# Tuning a minibinder against a DUF6884 domain-containing protein

The target, a DUF6884 domain-containing protein: MSTTQREVGLVSCVKSKHDEPTVPKDLYTSTYFAKMRAYAEQEHDDWWILSAKHGLLAPDGPPIAPYDETLSGARKARKREWADRVVDDLDDAGLLAEDVRLVVYAGRDYYEELLPLLSETPVAAVEIPTEGLQIGKTLAWYTDRIDV

The starting binder, 66 residues long: EEPSAFPLEDLDLEGFDDMIKQYKNAEEFIKEMKEMLKDMGDFTDEEFAQMIAALRAYAEKKFSEQ

Predicted structure:
């Protein structure tokens, strides 16, 4: 039996990056990003990057330059403008469909303005597995599920 | 309540208990935490050092109780 639903992971970018143009999935050098990527690749049909600079970013797309833009500590208006762009990008990519389940791997600065907007779309579900977890519990969540 | 951009006061040391159990000593735990935590928040170098110092003290205490 084939499922009619597509699970799509959305993985937030991080600050630590290679210092030259790099394919998006390989641009981010932190162990934290590596764990989010590894879990999303393990669990889902597709995954995309939530980039502070580029919005929705294909992980296998053309090389992109390192950048300093971040949502960490950003004002609400900046986060909302970014979230509006991400929703538009998801729509353009065909990911706001009734057969799509979105699974978001991100901290509060990336998901807090995005989640309300996604809740107004026709997607089958929006899940944020580490929602509300403090930093140590977030790390344990990934480590417990990747090291099987 | 939304965590601040300075999560040092929001740092739940007990929240690391499950991670601590996965390492054989405090040194190995802190080595990994430095690499993972540097990208999870908007820390100055000083704030990061203070967070790591608090975690090290906590982990050393937890490992001494085993």
């Amino acid at each position: 039996m084939s499922t009619t639903q597509r699970e799509v992971g959305l993985v937030s970018c991080v600050k630590s990056k290679h210092d030259e143009p790099t394919v998006p999935k390989d641009l981010y050098t932190s162990t934290y990003f590596a764990k989010m990527r590894a879990y999303a690749e393990q669990e889902h049909d597709d995954w995309w990057i939530l980039s502070a600079k580029h919005g929705l970013l294909a992980p296998d797309g053309p090389p992109i330059a390192p950048y300093d833009e971040t949502l960490s500590g950003a004002r609400k208006a900046r986060k909302r403008e970014w979230a509006d762009r991400v929703v538009d990008d998801l729509d353009d990519a065909g990911l706001l469909a009734e057969d799509v389940r979105l699974v978001v791997y991100a901290g509060r600065d990336y998901y807090e303005e995005l989640l309300p907007l996604l809740s107004e779309t026709p997607v089958a579900a929006v899940e944020i597995p580490t929602e509300g977890l403090q930093i140590g519990k977030t790390l344990a969540w990934y480590t417990d599920r990747i090291d099987v | 309540e939304e965590p601040s951009a300075f999560p040092l006061e929001d740092l739940d040391l007990e929240g690391f208990d499950d991670m601590i159990k996965q390492y054989k000593n405090a040194e190995e735990f802190i080595k990994e935490m430095k690499e993972m935590l540097k990208d999870m928040g908007d820390f100055t170098d000083e704030e990061f050092a203070q967070m790591i110092a608090a975690l090290r003290a906590y982990a050393e205490k937890k490992f001494s109780e085993q």

The site has two main parts. Binder F16, M19, L37 and M40 gather around a largely hydrophobic helical patch that includes target I135 and L139. Binder D39 and D42 face the loops bearing target V14, K15, S16, S30 and S72.

All structures and outcomes here are computed, and none comes from a binding experiment. Each step alters the reference, meaning the best design so far, and is compared with it. Changed positions always belong to the binder.

## Step 1: positions 36 and 50

The changes are M to E at position 36 and Q to M at position 50. M36, in helix 3, rests against target T31, K35 and L139, while Q50, in helix 4, has no lasting target contact.

The variant ranks higher and becomes the reference. E36 keeps all three neighbors and adds a salt bridge to target K35, and binder D42 now reaches target G73. Since M50 stays clear of the interface, an acid suited to this partly polar spot is the likelier cause.

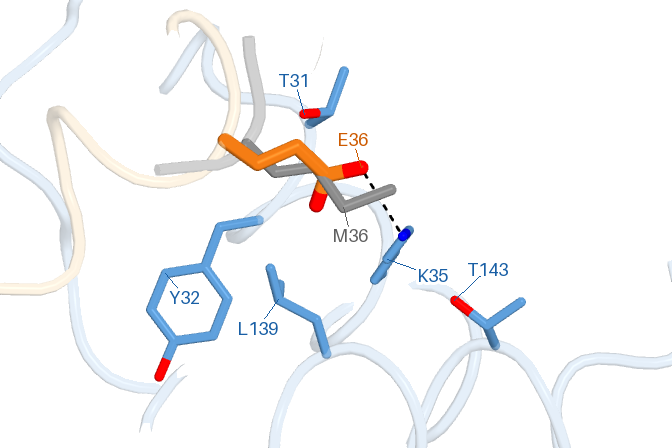
M to E at position 36 near target T31, K35 and L139, with the old side chain gray, the new one orange and target residues blue. The close-ups each come from a single predicted structure, whose polar contacts are dashed; some don't hold up in repeat predictions, and the text doesn't count them.

## Step 2: positions 12 and 37

Next come D to Y at position 12 and L to W at position 37. The loop residue D12 lies against target Q134, and L37, in helix 3, against target I135.

Predicted affinity falls sharply, and no reliable complex emerges. Either large ring could crowd this stretch of the target, but their effects cannot be separated.

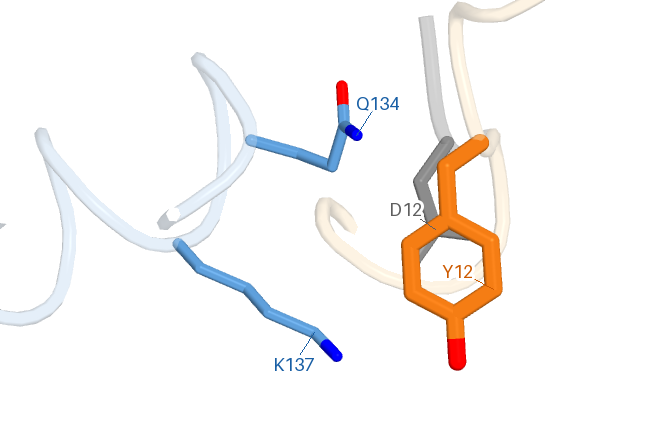
D to Y at position 12, overlaid on the earlier pose beside target Q134 and K137.

## Step 3: positions 10 and 32

This step makes D to Q at position 10 and E to Y at position 32. D10, in helix 1, has no persistent contact, and E32, in helix 3, only grazes target T31.

The pair is computed to be favorable and is carried forward. Neither new residue holds a target contact. Binder D39 picks up target K15, while binder D42 loses its K15 salt bridge and its touch on G73. Shedding two negative charges might help, but the contacts give no clear explanation.

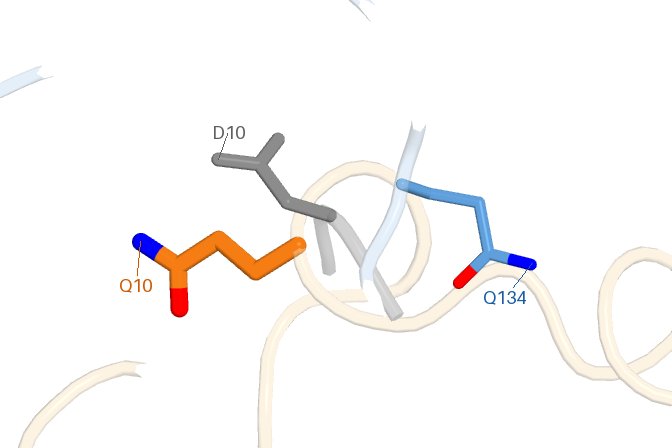
D to Q at position 10, shown with target Q134.

## Step 4: positions 4 and 9

The changes are S to R at position 4, in the opening loop, and E to D at position 9, in helix 1. Neither old residue engages the target consistently.

This variant underperforms in silico and is dropped. R4 forms a salt bridge with target D109 but also approaches the positive target K79, while D9 makes no contact. A new salt bridge does not guarantee a better prediction.

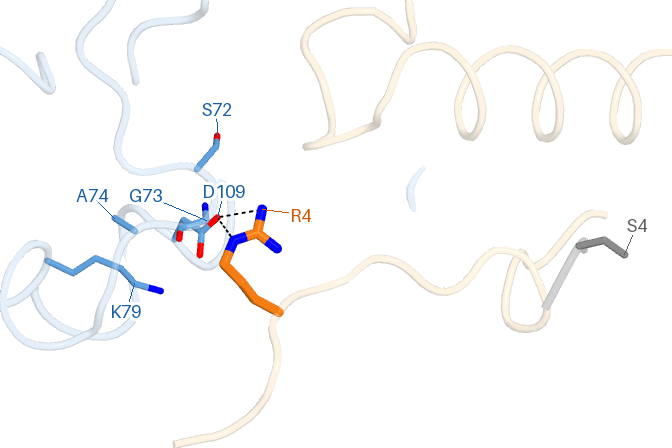
S to R at position 4 near target K79 and D109, with the old binder overlaid on the new pose.

## Step 5: positions 39, 42 and 43

Here we have D to W at position 39, D to H at position 42 and F to W at position 43. D39, in helix 3, nestles among target V14, K15, S16 and S30, hydrogen bonding to both serines and the S16 backbone. In the following loop, D42 touches target S72 and F43 touches target I135.

The trio is predicted to be very harmful, leaving no dependable pose. Tryptophan cannot reproduce a compact carboxylate's hydrogen bonds, so position 39 is a natural suspect, though not the only one.

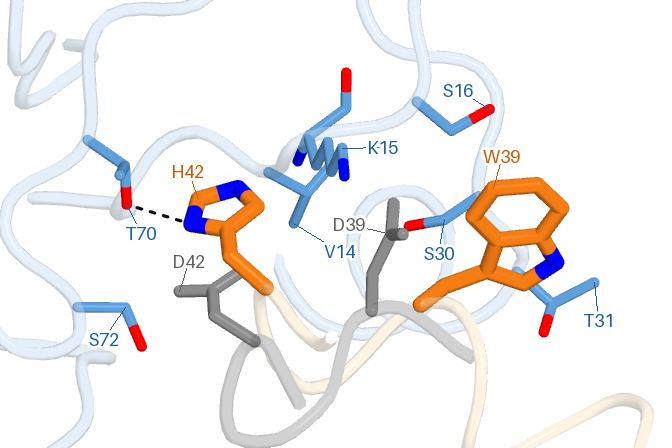
D to W at position 39 and D to H at position 42, near target K15, S16, S30 and S72.

## Step 6: positions 22 and 40

The changes are Q to N at position 22 and M to F at position 40. Q22, in helix 2, brushes target T143 and D144. The loop residue M40 sits among target Y32, I135, T138 and L139.

The result ranks far lower. N22 still brushes T143, and F40 has the same four neighbors as methionine. Those contacts do not explain the drop, though a rigid ring may fit this pocket less well than a flexible chain.

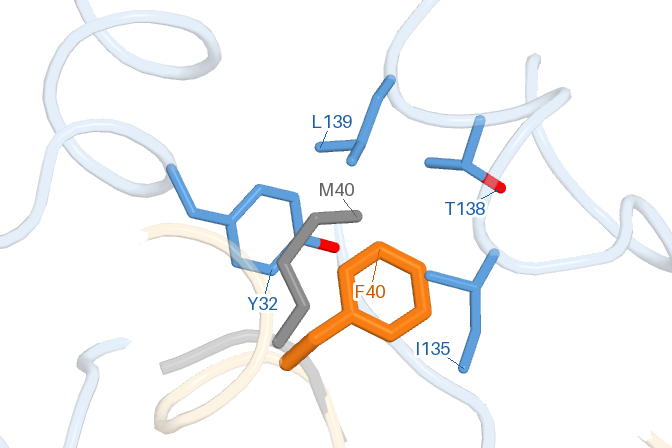
M to F at position 40, among target Y32, I135, T138 and L139.

## Step 7: positions 36 and 42

This step tries E to S at position 36 and D to S at position 42. E36 hydrogen bonds to target T31, pairs with K35 and leans on L139, while D42 meets target S72.

Predicted affinity falls. S42 retains its neighbor, but S36 keeps only L139, and a backbone bond from binder G15 to target K137 disappears. Serine is probably too short to replace glutamate's polar contacts.

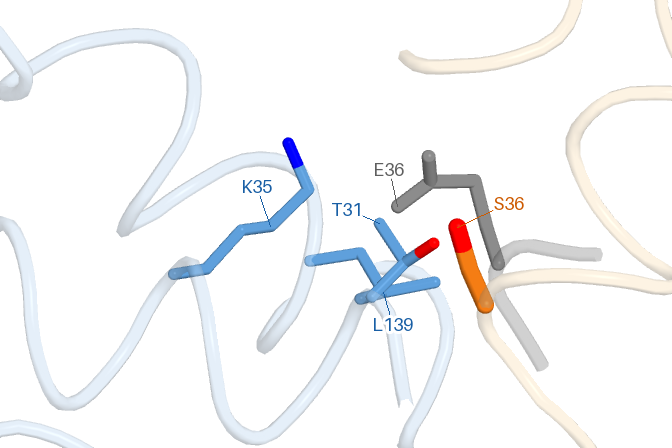
E to S at position 36, with target T31, K35 and L139.

## Step 8: positions 15 and 39

Now come G to Q at position 15 and D to L at position 39. G15, in helix 2, bonds through its backbone to target Q134 and K137. D39 holds its hydrogen bonds to target S16 and S30.

The combination is computed to be strongly unfavorable, with no trustworthy binding mode. Leucine is close to aspartate in size but has no polar tip. A side chain at position 15 could also obstruct the close backbone approach.

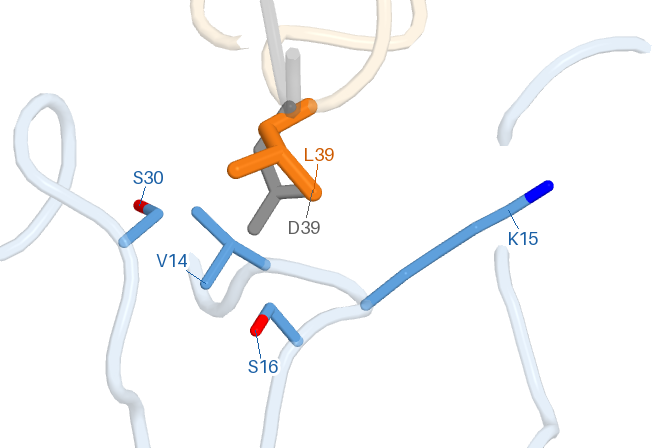
D to L at position 39, beside target V14, K15, S16 and S30.

## Step 9: positions 19, 35 and 39

The changes are M to I at position 19, E to Q at position 35 and D to F at position 39. M19, in helix 2, covers target L139 and A140. E35 skims target T31, and D39 occupies its site by target S16.

The variant underperforms badly in silico, and its placement is again uncertain. Removing D39 is the common thread with steps 5 and 8, which points toward its hydrogen bonds without isolating them.

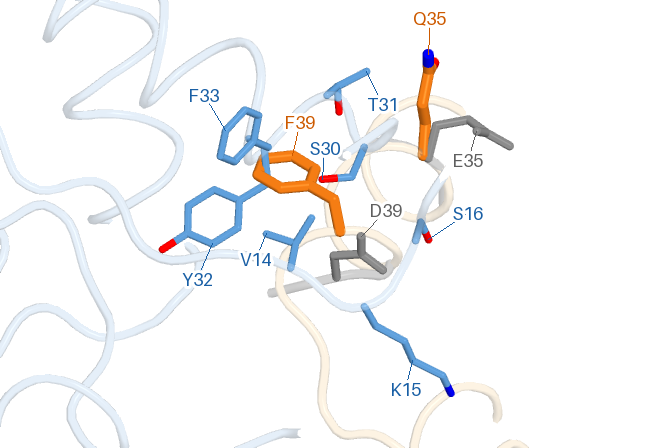
D to F at position 39 and E to Q at position 35, overlaid on the earlier pose near target S16, S30 and T31.

## Step 10: positions 6, 12 and 63

This step combines F to R at position 6, D to G at position 12 and F to M at position 63. D12 lies against target Q134 and shares a backbone hydrogen bond with it. Neither phenylalanine has a lasting target contact.

Predicted affinity rises, making this the new reference. R6 and M63 stay off the target, and G12 only skirts target Q134, G136 and K137. Binder E9, Q10 and L11, however, gain backbone hydrogen bonds to target Q134, I135 and G136, respectively.

Glycine's flexibility may let this segment settle along the target, though the other changes could contribute. The gain comes despite losing three binder-to-target contacts: G15 to K137, M19 to A140 and the E36 salt bridge to K35.

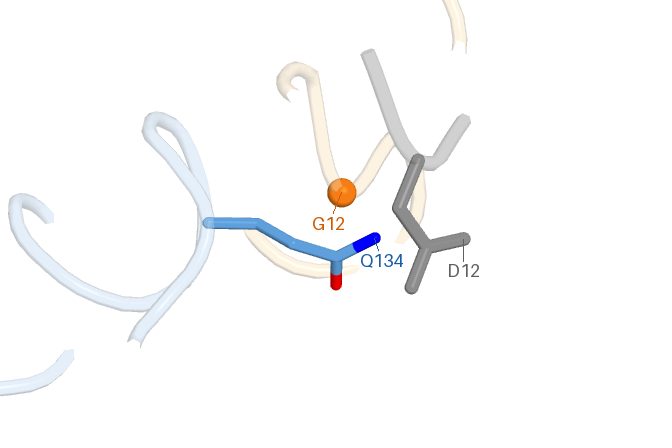
D to G at position 12, next to target Q134.

## Step 11: positions 3 and 41

The changes, both in loops, are P to E at position 3 and G to A at position 41. P3 rests on target R108, and G41 has a backbone hydrogen bond with target K15.

Together they rank much lower. E3 hardly reaches R108 despite its opposite charge, and A41 loses the hydrogen bond, although binder D39 gains one to target S30. The turn at position 41 may need glycine's backbone freedom, and losing proline's packing may matter too.

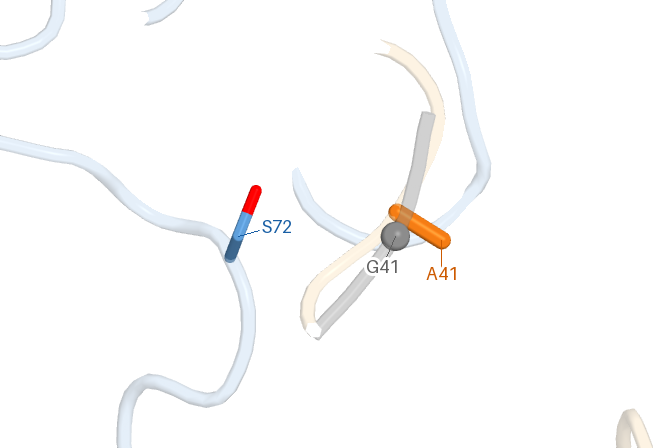
G to A at position 41, shown with target S72.

## Step 12: positions 9 and 31

Here the changes are E to D at position 9 and K to A at position 31. E9 makes a backbone hydrogen bond with target Q134, while K31, in helix 3, has no regular partner.

The pair is predicted to be harmless but no real improvement, so the reference stays. D9 preserves the bond and A31 remains uninvolved, while binder D39 loses some packing on target S16. A backbone contact plausibly tolerates a shorter side chain.

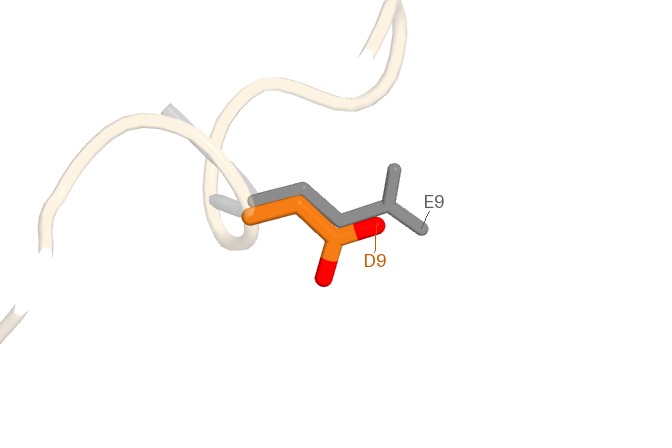
E to D at position 9, with no target residue near enough to draw.

## Step 13: positions 4 and 9

S to R at position 4 and E to D at position 9 return, now on the newer reference. S4 has no stable contact, and E9 has its backbone bond with target Q134.

Once more the pair is computed to be unfavorable. D9 keeps the bond, binder D39 gains one to target S30, and R4 finds no partner. Step 12 makes arginine the likelier culprit, but repulsion from target K79 cannot explain both losses, since it is absent here.

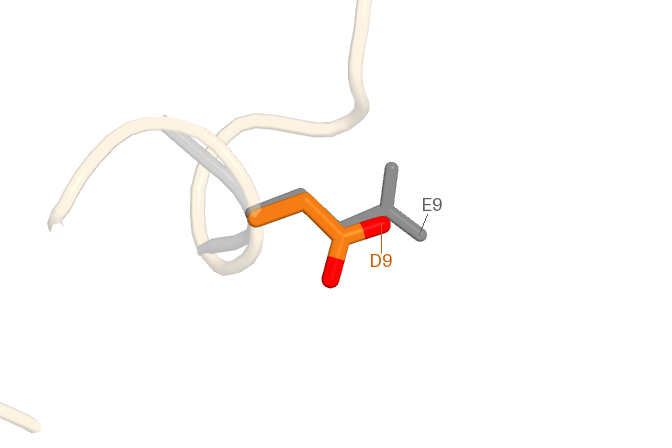
E to D at position 9, without any target residue in drawing range.

## Step 14: positions 25 and 53

This step makes N to T at position 25, in a loop, and A to K at position 53, in helix 4. Neither old residue maintains contact with the target.

Predicted affinity falls steeply, although the new residues also stay off the interface. Binder Y32 loses the packing and hydrogen bond it has by now formed with target T31, while binder D39 gains a bond to target S30. An indirect effect on the binder's fold is possible, but the cause is unclear.

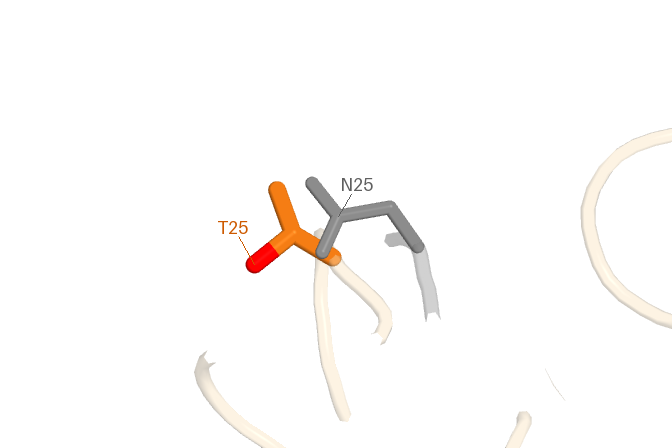
N to T at position 25, with no target residue close enough to show.

## Step 15: positions 3, 39 and 42

The changes are P to W at position 3, D to M at position 39 and D to R at position 42. P3 touches target R108, and D42 touches target S72 and G73. D39 hydrogen bonds to the backbone of target K15 and S16 and to the S16 side chain.

This set is predicted to be highly harmful. W3 leaves R108, R42 keeps only G73, and binder G41 loses its bond to target K15. M39 still fits against target V14, S16 and S30 but forms no hydrogen bonds, suggesting that filling the space is not enough.

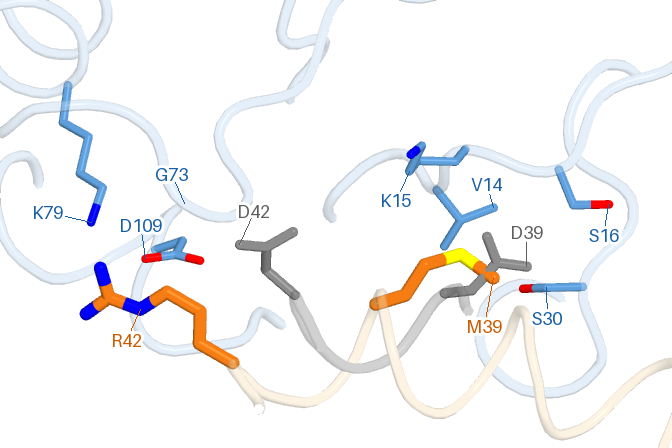
D to M at position 39 and D to R at position 42, near target V14, K15, S16, S30 and G73.

## Step 16: positions 9, 10 and 19

We next have E to A at position 9, Q to N at position 10 and M to L at position 19. E9 and Q10 make backbone bonds with target Q134 and I135, and M19 leans on target L139.

The design ranks lower. Both backbone bonds survive, but L19 only just reaches L139. Methionine's extra length may be useful, though the other two changes are not ruled out.

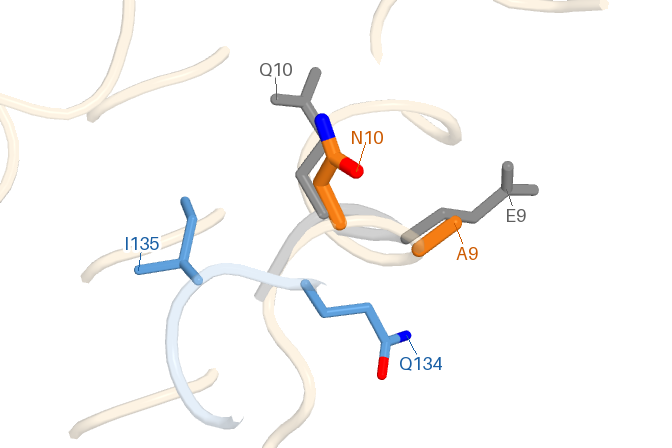
Q to N at position 10 and E to A at position 9, beside target Q134 and I135.

## Step 17: positions 10, 36 and 53

The changes are Q to K at position 10, E to M at position 36 and A to E at position 53. Q10 bonds to the target I135 backbone, and A53 has no target partner. E36 lies against target S30 and T31, hydrogen bonding to T31 and to the backbone of target T31 and Y32.

The variant underperforms in silico. K10 keeps its bond, and E53 makes no contact. M36 returns to packing on target T31, K35 and L139 without hydrogen bonds. Binder Y32 and K38 lose their bonds to target T31 and K15, and binder D39 loses packing on target S16. With steps 1 and 7, this suggests that position 36 prefers a long, polar side chain.

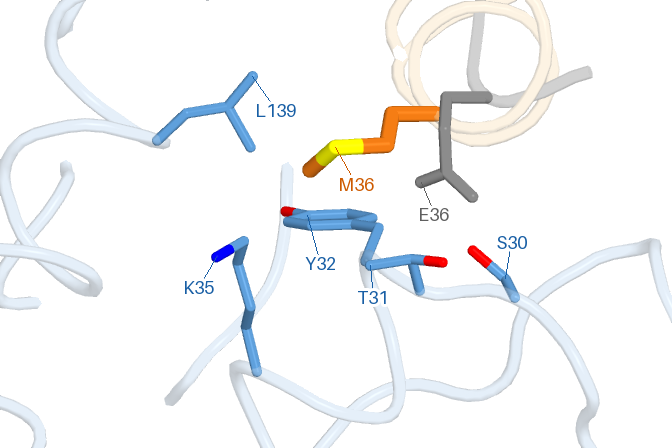
E to M at position 36, with target S30, T31, Y32, K35 and L139.

## What this target wants from a binder

The best design comes from step 10 and also carries the changes from steps 1 and 3. It ranks far higher than the start, with a confidently predicted interface.

Its sequence: EEPSARPLEQLGLEGFDDMIKQYKNAEEFIKYMKEELKDMGDFTDEEFAMMIAALRAYAEKKMSEQ

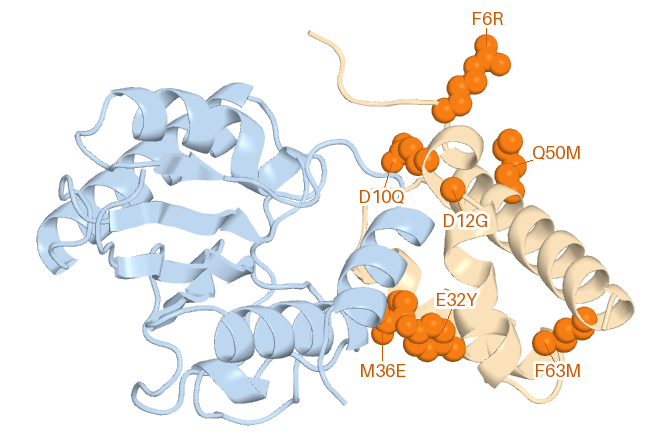
The final complex, with the target pale blue, the binder pale orange and side chains that differ from the start as orange spheres.

The predictions favor two acidic anchors on the binder: a short D39 hydrogen bonding to target K15 and S16, and a longer E36 reaching target T31 and the Y32 backbone. Beside them, binder F16, M19, L37 and M40 supply hydrophobic cover around target I135 and L139, with flexible methionine preferred in the comparisons at positions 19 and 40.

Backbone fit also appears important. Binder residues 9 to 11 follow target Q134 to G136, perhaps helped by G12, and binder K38 and G41 bond to target K15. Binder Y32, D42 and P3 add contacts with target T31, S72 and R108, respectively. Binder D18 remains near the like-charged target D144, an untested possible weakness.

The predictions disfavor hydrophobic replacements for D39, larger rings at positions 12, 37 and 40, side chains in place of G15 or G41, and arginine at position 4. Even changes away from the interface, at positions 25 and 53, can be costly. Because every step combines changes, these preferences are inferences, best supported where the pattern repeats, as at positions 36 and 39.